Minibinder variants against a DNA alkylation repair enzyme

An arginine on a helix of the target, a DNA alkylation repair enzyme, met the starting 67-residue minibinder in three ways: through a salt bridge, a hydrogen bond and packing against an aromatic ring. All structures here were modeled, so every effect on binding is a prediction rather than a measurement.

Target sequence: MPTPAAEFIDRTLEAEGSDERAEEAARRIGAGLRFTGASVGAVRGTVRDALRRHRGMTHDEVTALASELWSEPVYERRLAAVVLLQSNVDLLRAGDLTRLEGFLRDARVDQLVDPLARDVVKALVERMSGVDADRARRIIDRWAEADDPHLRRAAAMQ

Starting binder sequence: MRRVDLDNPEDRAAYERLKQIFRESRGDWVETIRRFREEYRDLPAAEFRAFDFSLTDIAEEEDPLFD

In silico complex, binder last:
């Protein structure tokens, strides 16, 4: 059974989309994902509204919700996960780079890789210092040498 | 919010299994969760979420995150 925040996001993104816009997004972005057709602005507004309805979410709640949203290969759900993490980057920890690495490997399209790398990974790494910054740097260097092209692309954006 | 309780034998066993799957998956978060969900598909959603966010702790414990 999905969390209430995830149900709200799903319902709202479906209402903000249309078959025509979903088809256009599928042509533009590519195969392997489903689309609702909700705009980026609608995704951002939906996540903001969800956070207002569910105030005081902890690191654990935010990251679990992000994983739940990402688990379905729906473009707008995955973009909502990115926006959710970006909005709560101050709660994220070094271990969450492993979660982000997994999302990057599973992203399927550059249109998810790029905002994830730019808006979440970069923001998280920039907040780190000391041992955590050293670990993050090593992880990014490993992505740069990875077999996975999404990881290499994400590293290049750092 | 439900958290893993390592003093509970069932929680301890599932946590150790999650850690094992993480190692076998070479730190791949999505693959780890996929395998864990299939193996523990009888867990209610609230229980599963507790193990999902425990992976942050596991990733930090298993540093480096890769081989």
């Amino acid at each position: 059974m999905p969390t209430p925040a995830a149900e709200f996001i799903d319902r709202t993104l479906e209402a903000e989309g249309s078959d025509e816009r979903a088809e256009e997004a599928a042509r533009r972005i590519g195969a392997g994902l489903r689309f609702t057709g909700a705009s980026v602005g609608a995704v951002r507004g939906t996540v903001r509204d969800a956070l207002r309805r569910h105030r005081g979410m902890t690191h654990d709640e935010v990251t679990a919700l992000a994983s739940e949203l990402w688990s379905e290969p729906v473009y707008e759900r995955r973009l909502a996960a990115v926006v959710l993490l970006q909005s709560n980057v101050d709660l994220l920890r070094a271990g969450d780079l492993t979660r982000l690495e997994g999302f990057l490997r599973d992203a399927r399209v550059d249109q998810l890789v790029d905002p994830l790398a730019r808006d979440v990974v970069k923001a998280l790494v920039e907040r780190m210092s000391g041992v955590d910054a050293d670990r993050a740097r090593r992880i990014i260097d490993r992505w740069a040498e990875a077999d996975d092209p999404h990881l290499r692309r994400a590293a290049a954006m750092q | 919010m439900r958290r893993v309780d390592l003093d509970n034998p069932e929680d301890r066993a599932a946590y150790e299994r999650l850690k094992q799957i993480f190692r076998e998956s070479r730190g791949d978060w999505v693959e780890t969760i996929r395998r864990f969900r299939e193996e523990y598909r009888d867990l209610p959603a609230a229980e599963f979420r507790a193990f999902d966010f425990s992976l942050t702790d596991i990733a930090e414990e298993e540093d480096p995150l890769f081989d």

That arginine, Arg99, lay on a largely helical surface, together with target Asp60, Arg93, Gly95 and Thr98. The binder's third helix supplied most of the polar contacts, while its first two helices and terminal loops added packing. Each trial mutated the baseline, meaning the best design up to that point.

The first trial, R49A, shortened a third-helix arginine that rested against target Thr3 and Ala64. The mutation was predicted to be harmless but offered no gain and was not kept. Ala49 only grazed Ala64, and binder Thr56 lost its packing against target Arg93, suggesting that these contacts were dispensable.

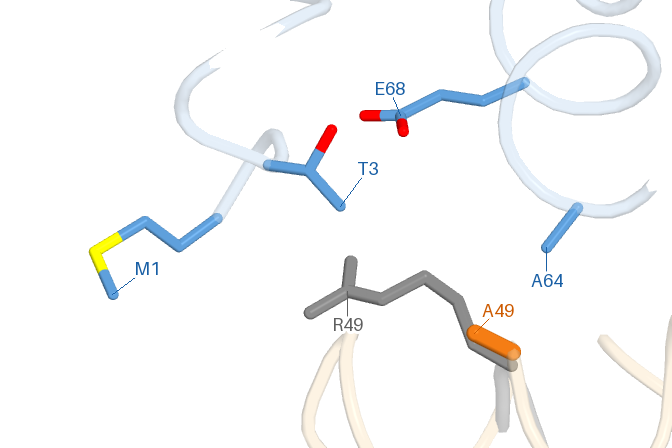
R49A is shown near target Thr3 and Ala64, with the old side chain gray, the new one orange and target residues blue. In every panel, a dashed line is a polar contact in that particular model; the text counts only contacts that most of the models share.

E60D altered a third-helix glutamate that formed a salt bridge with target Arg93 and a hydrogen bond to the backbone of target Gly95. The variant was expected to be a much weaker binder. It could not be placed reliably; aspartate, one methylene shorter, probably could not reach both partners despite keeping the charge.

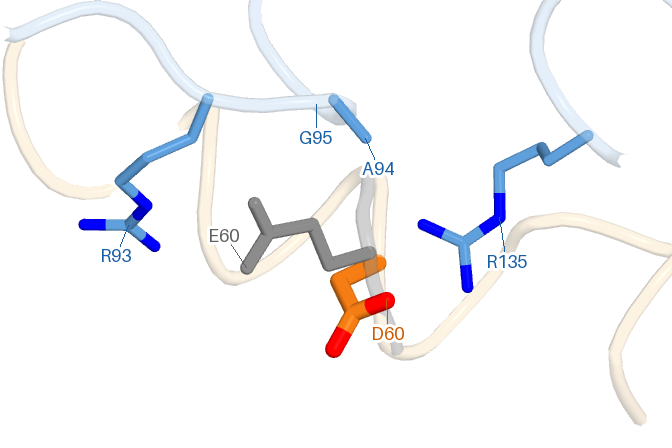
E60D is overlaid on the baseline pose beside target Arg93 and Gly95.

In F53R, arginine replaced a third-helix phenylalanine lying against target Asp60. This was predicted to be harmful. No dependable pose emerged, although the charges were complementary, so the long side chain may have fitted poorly between the helices.

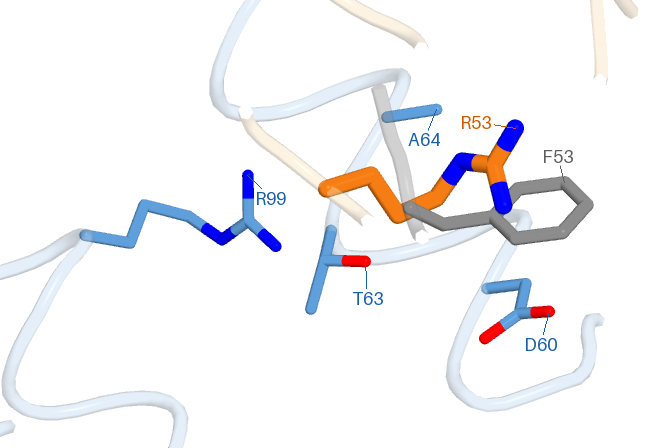
F53R is shown with target Asp60, Thr63, Ala64 and Arg99.

F66Y added a hydroxyl to a ring in the binder's C-terminal loop that contacted target Ile139. The mutation was expected to reduce affinity. Its contacts were uncertain, but a polar group may have been costly to bury beside isoleucine.

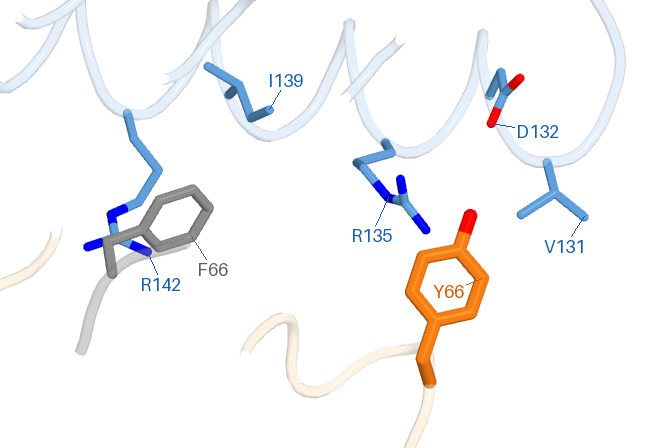
F66Y is superimposed on the baseline pose near target Arg135 and Ile139.

R49K returned to the arginine beside target Thr3 and Ala64, this time preserving its charge. The variant was expected to be a weaker binder. Its placement was unresolved, and since alanine had been tolerated, the contacts did not explain the result.

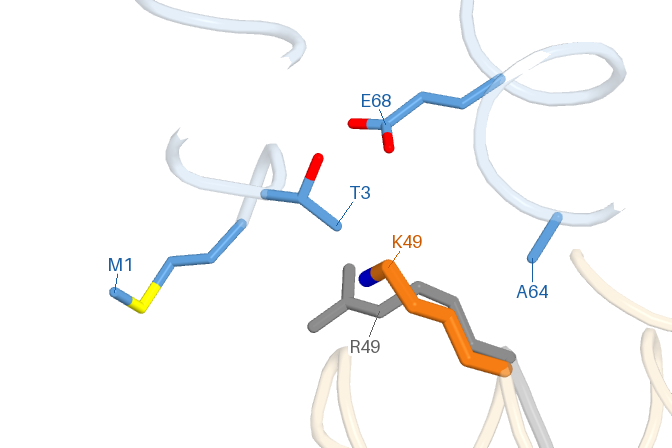
R49K appears with target Met1, Thr3, Ala64 and Glu68.

D57G removed a third-helix carboxylate that paired with target Arg93. It was predicted to be harmful. The model gave no trustworthy pose, and either the missing salt bridge or glycine's tendency to loosen helices could have been responsible.

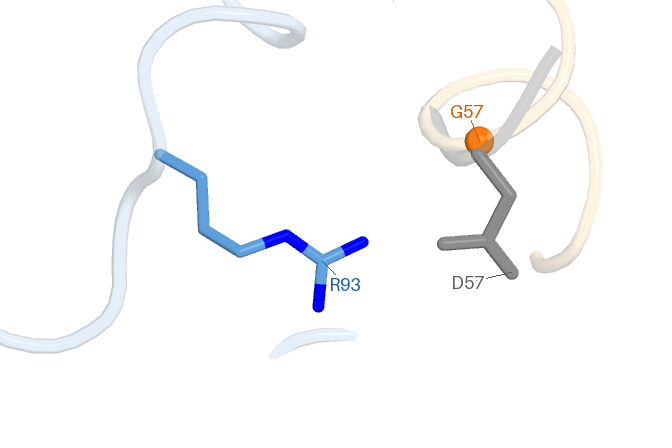
D57G is shown beside target Arg93.

Binder Thr56, also on the third helix, packed against target His59, Arg93 and Gly95 and hydrogen-bonded to target Asp96 and Arg99. Mutating it, in T56E, was expected to reduce affinity. New contacts could not be assigned, but glutamate plausibly crowded this enclosed spot and brought a like charge near Asp96.

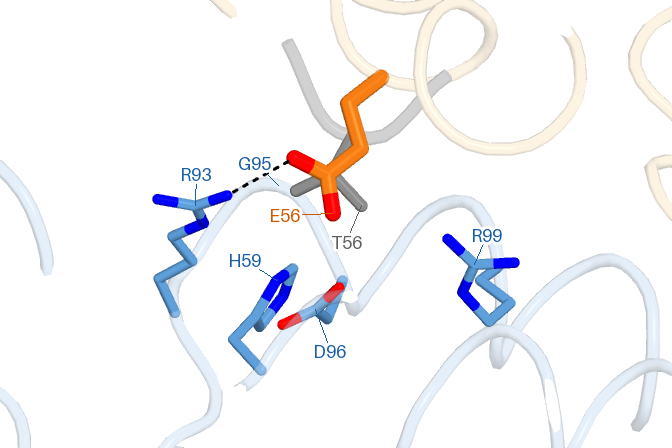
T56E is shown among target His59, Arg93, Gly95, Asp96 and Arg99.

A45L enlarged a third-helix alanine that just brushed target Met1. The variant was expected to be a weaker binder. It had no well-defined pose, and so faint an original contact gave little clue to the cause.

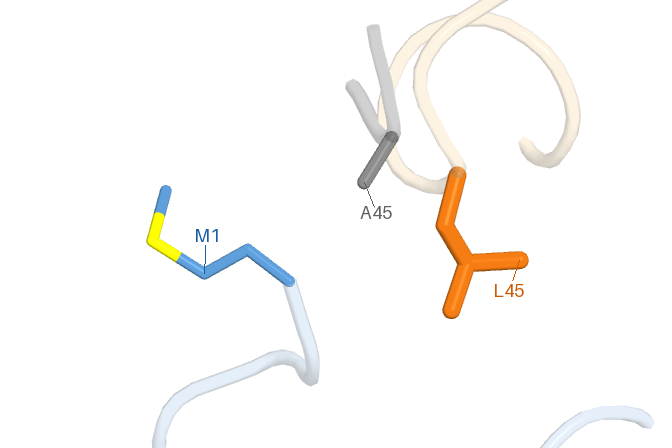
A45L appears next to target Met1.

W29L exchanged a second-helix tryptophan, which lay against target Thr98 and Arg99, for leucine. The exchange was predicted to be harmful. The resulting interface was uncertain; a branched side chain may have been a poor substitute for a flat ring against arginine.

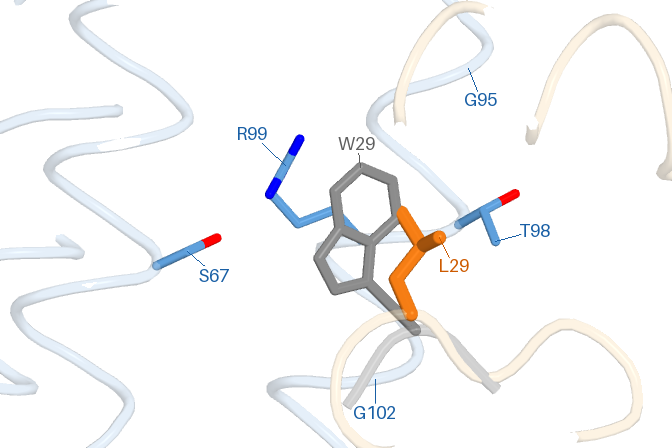
W29L is shown near target Thr98 and Arg99.

W29D put a carboxylate in place of the same ring beside target Thr98 and Arg99. This was expected to reduce affinity sharply. The binder could not be positioned with confidence, and any attraction to Arg99 apparently failed to make up for the lost aromatic surface.

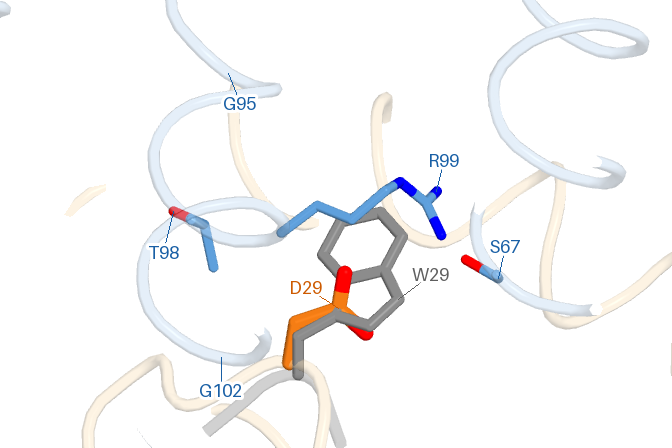
W29D appears with target Gly95, Thr98 and Arg99.

F22R replaced a first-helix phenylalanine that touched target Thr98. The variant was expected to be a weaker binder. No reliable arrangement was found, possibly because a charge disrupted nonpolar packing at the interface or within the binder.

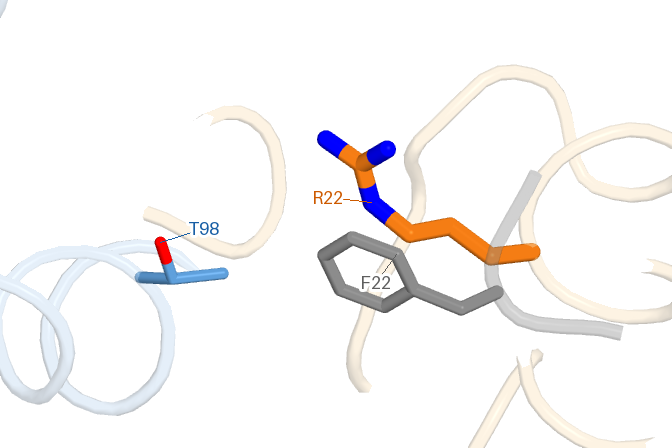
F22R is overlaid on the baseline pose beside target Thr98.

F53K substituted lysine for the phenylalanine facing target Asp60. The mutation was predicted to be harmful. As with arginine, the pose was doubtful, suggesting that a long cationic side chain did not suit this position despite the nearby acid.

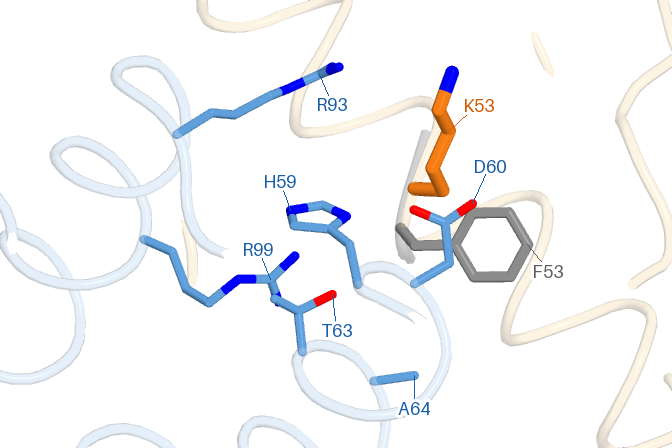
F53K is shown near target His59, Asp60, Thr63 and Ala64.

F53A cut the same phenylalanine against target Asp60 down to a methyl group. The variant was expected to be a much stronger binder and became the baseline. Ala53 still touched Asp60, while binder Met1 gained packing against target Ala64 and binder Asp52 gained a backbone hydrogen bond with target Arg99. Because phenylalanine, arginine and lysine all fared worse, a small side chain probably let the helix seat more closely.

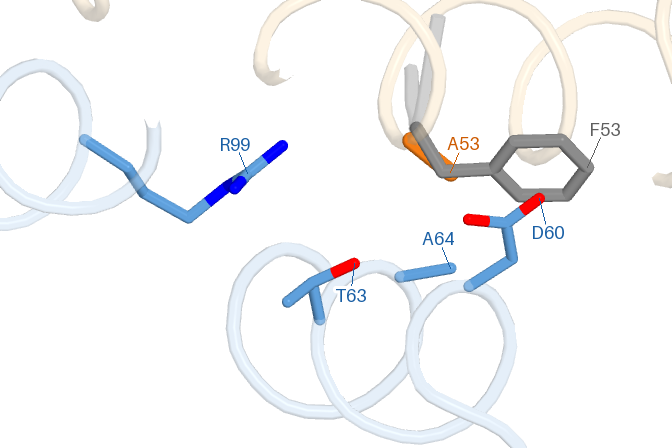
F53A appears with target Asp60, Thr63, Ala64 and Arg99.

On this baseline, R3G removed an arginine in the N-terminal loop that formed a salt bridge with target Asp60. Affinity was expected to stay about the same, and the mutation was not kept. Gly3 made no persistent target contact, implying that the bridge contributed little.

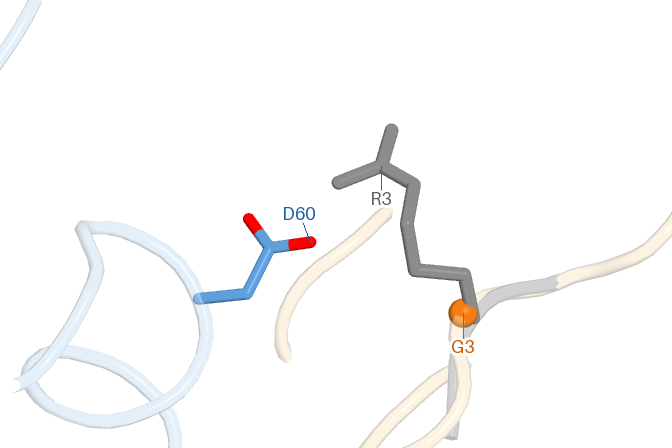
R3G is shown with target Asp60.

L65F placed a ring in the C-terminal loop, where leucine lay against target Arg135, Arg138 and Ile139 in the baseline. It was predicted to be neutral and was not adopted. Phe65 had no stable contact with the target, but binder Asp63 gained a salt bridge with Arg138, so the loop may have shifted and compensated.

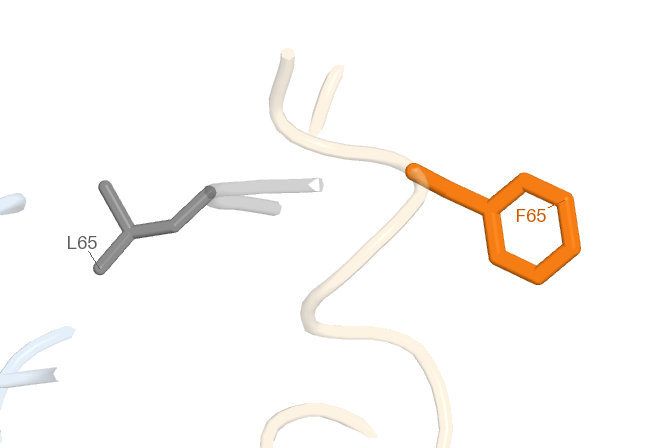
L65F is shown with the previous binder laid onto the new pose.

R3K exchanged the arginine paired with target Asp60 for another cation. The exchange was predicted to be harmless, with no gain, and the baseline stood. Lys3 preserved the salt bridge, yet fared much as glycine had without it.

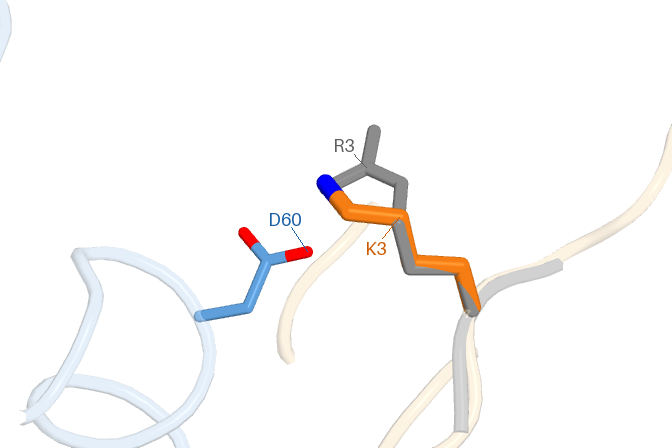
R3K appears beside target Asp60.

R3E reversed the charge of that same partner of target Asp60. Predicted affinity was essentially unchanged, and Arg3 was retained. Glu3 had no lasting target contact; a flexible terminus presumably allowed it to avoid the like charge.

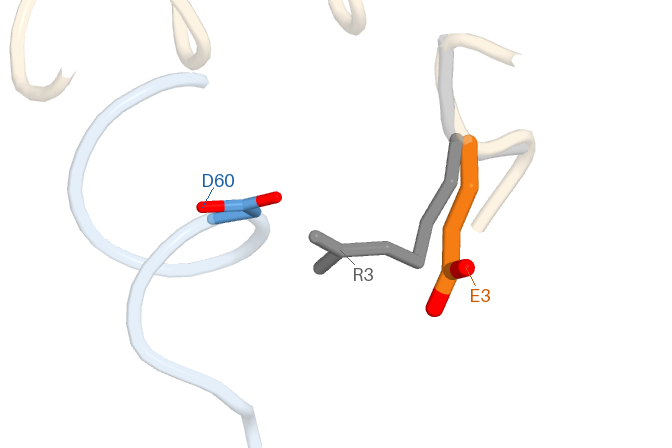
R3E is shown together with target Asp60.

W29F reduced the ring system of binder Trp29, which in this baseline contacted target Ser67, Thr98, Arg99 and Phe103. The mutation was expected to enhance affinity and was carried forward. Phe29 touched only Thr98 and Arg99, and binder Thr56 lost its hydrogen bond to Arg99, so the contacts alone did not explain the gain. The smaller ring may have fitted more easily while keeping the aromatic face that leucine and aspartate lacked.

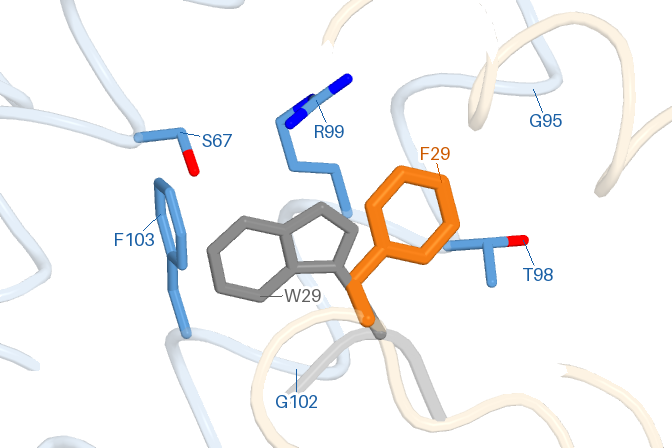
W29F is shown among target Ser67, Thr98, Arg99 and Phe103.

F29K replaced that phenylalanine against target Thr98 and Arg99 with lysine. The variant was expected to be a far weaker binder. Lys29 lost Thr98 and lay against Arg99, bringing two positive charges together. Repulsion and the loss of the ring probably outweighed the restored hydrogen bond between binder Thr56 and Arg99.

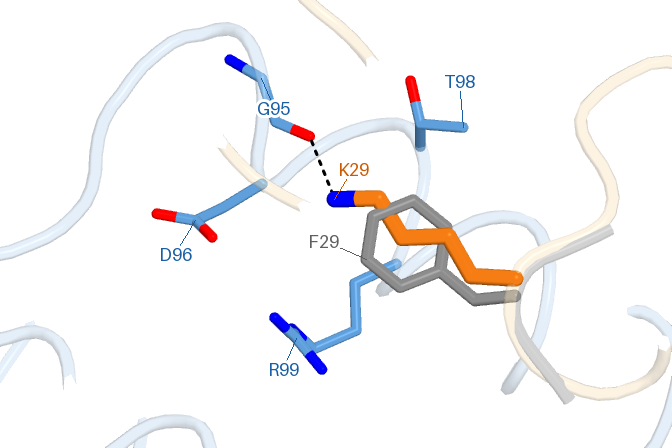
F29K appears with target Gly95, Asp96, Thr98 and Arg99.

The best design was W29F+F53A, which had a confidently modeled interface and was expected to be a much stronger binder than the start.

Final binder sequence: MRRVDLDNPEDRAAYERLKQIFRESRGDFVETIRRFREEYRDLPAAEFRAFDASLTDIAEEEDPLFD

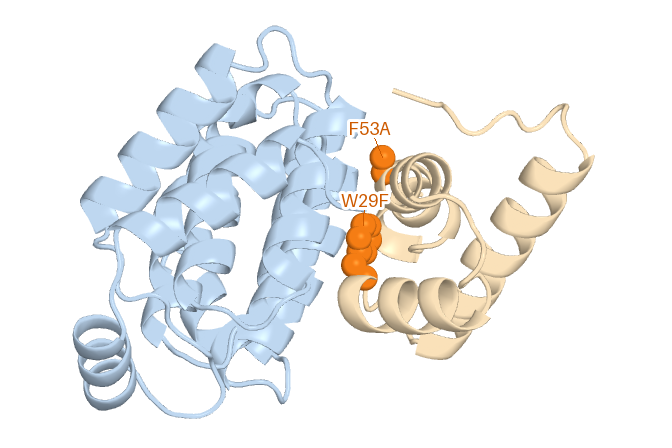
The final complex is shown with the target pale blue, the binder pale orange and the side chains of W29F+F53A as orange spheres.

Overall, the predictions favored a binder helix presenting acids to the target's arginines: Asp52 to Arg99, and Asp57 and Glu60 to Arg93, with glutamate's reach preferred at position 60. Between them, compact residues did best, namely Ala53 against target Asp60 and Thr56 beside target Asp96. Aromatic packing completed the interface, with binder Phe29 on target Thr98 and Arg99, Phe22 on target Thr98, and Phe66 on target Ile139.

The predictions disfavored long or bulky side chains at binder position 53, leucine and especially charged residues at 29, and aspartate at 60. Binder Arg22, Leu45, Lys49, Glu56, Gly57 and Tyr66 were also unfavorable, although these were tried only on the starting design. Position 3 tolerated every replacement tried, 49 accepted alanine and 65 accepted phenylalanine. Placing an opposite charge beside a charged target residue did not by itself improve predicted affinity; at positions 29 and 53, size and shape appeared to matter more.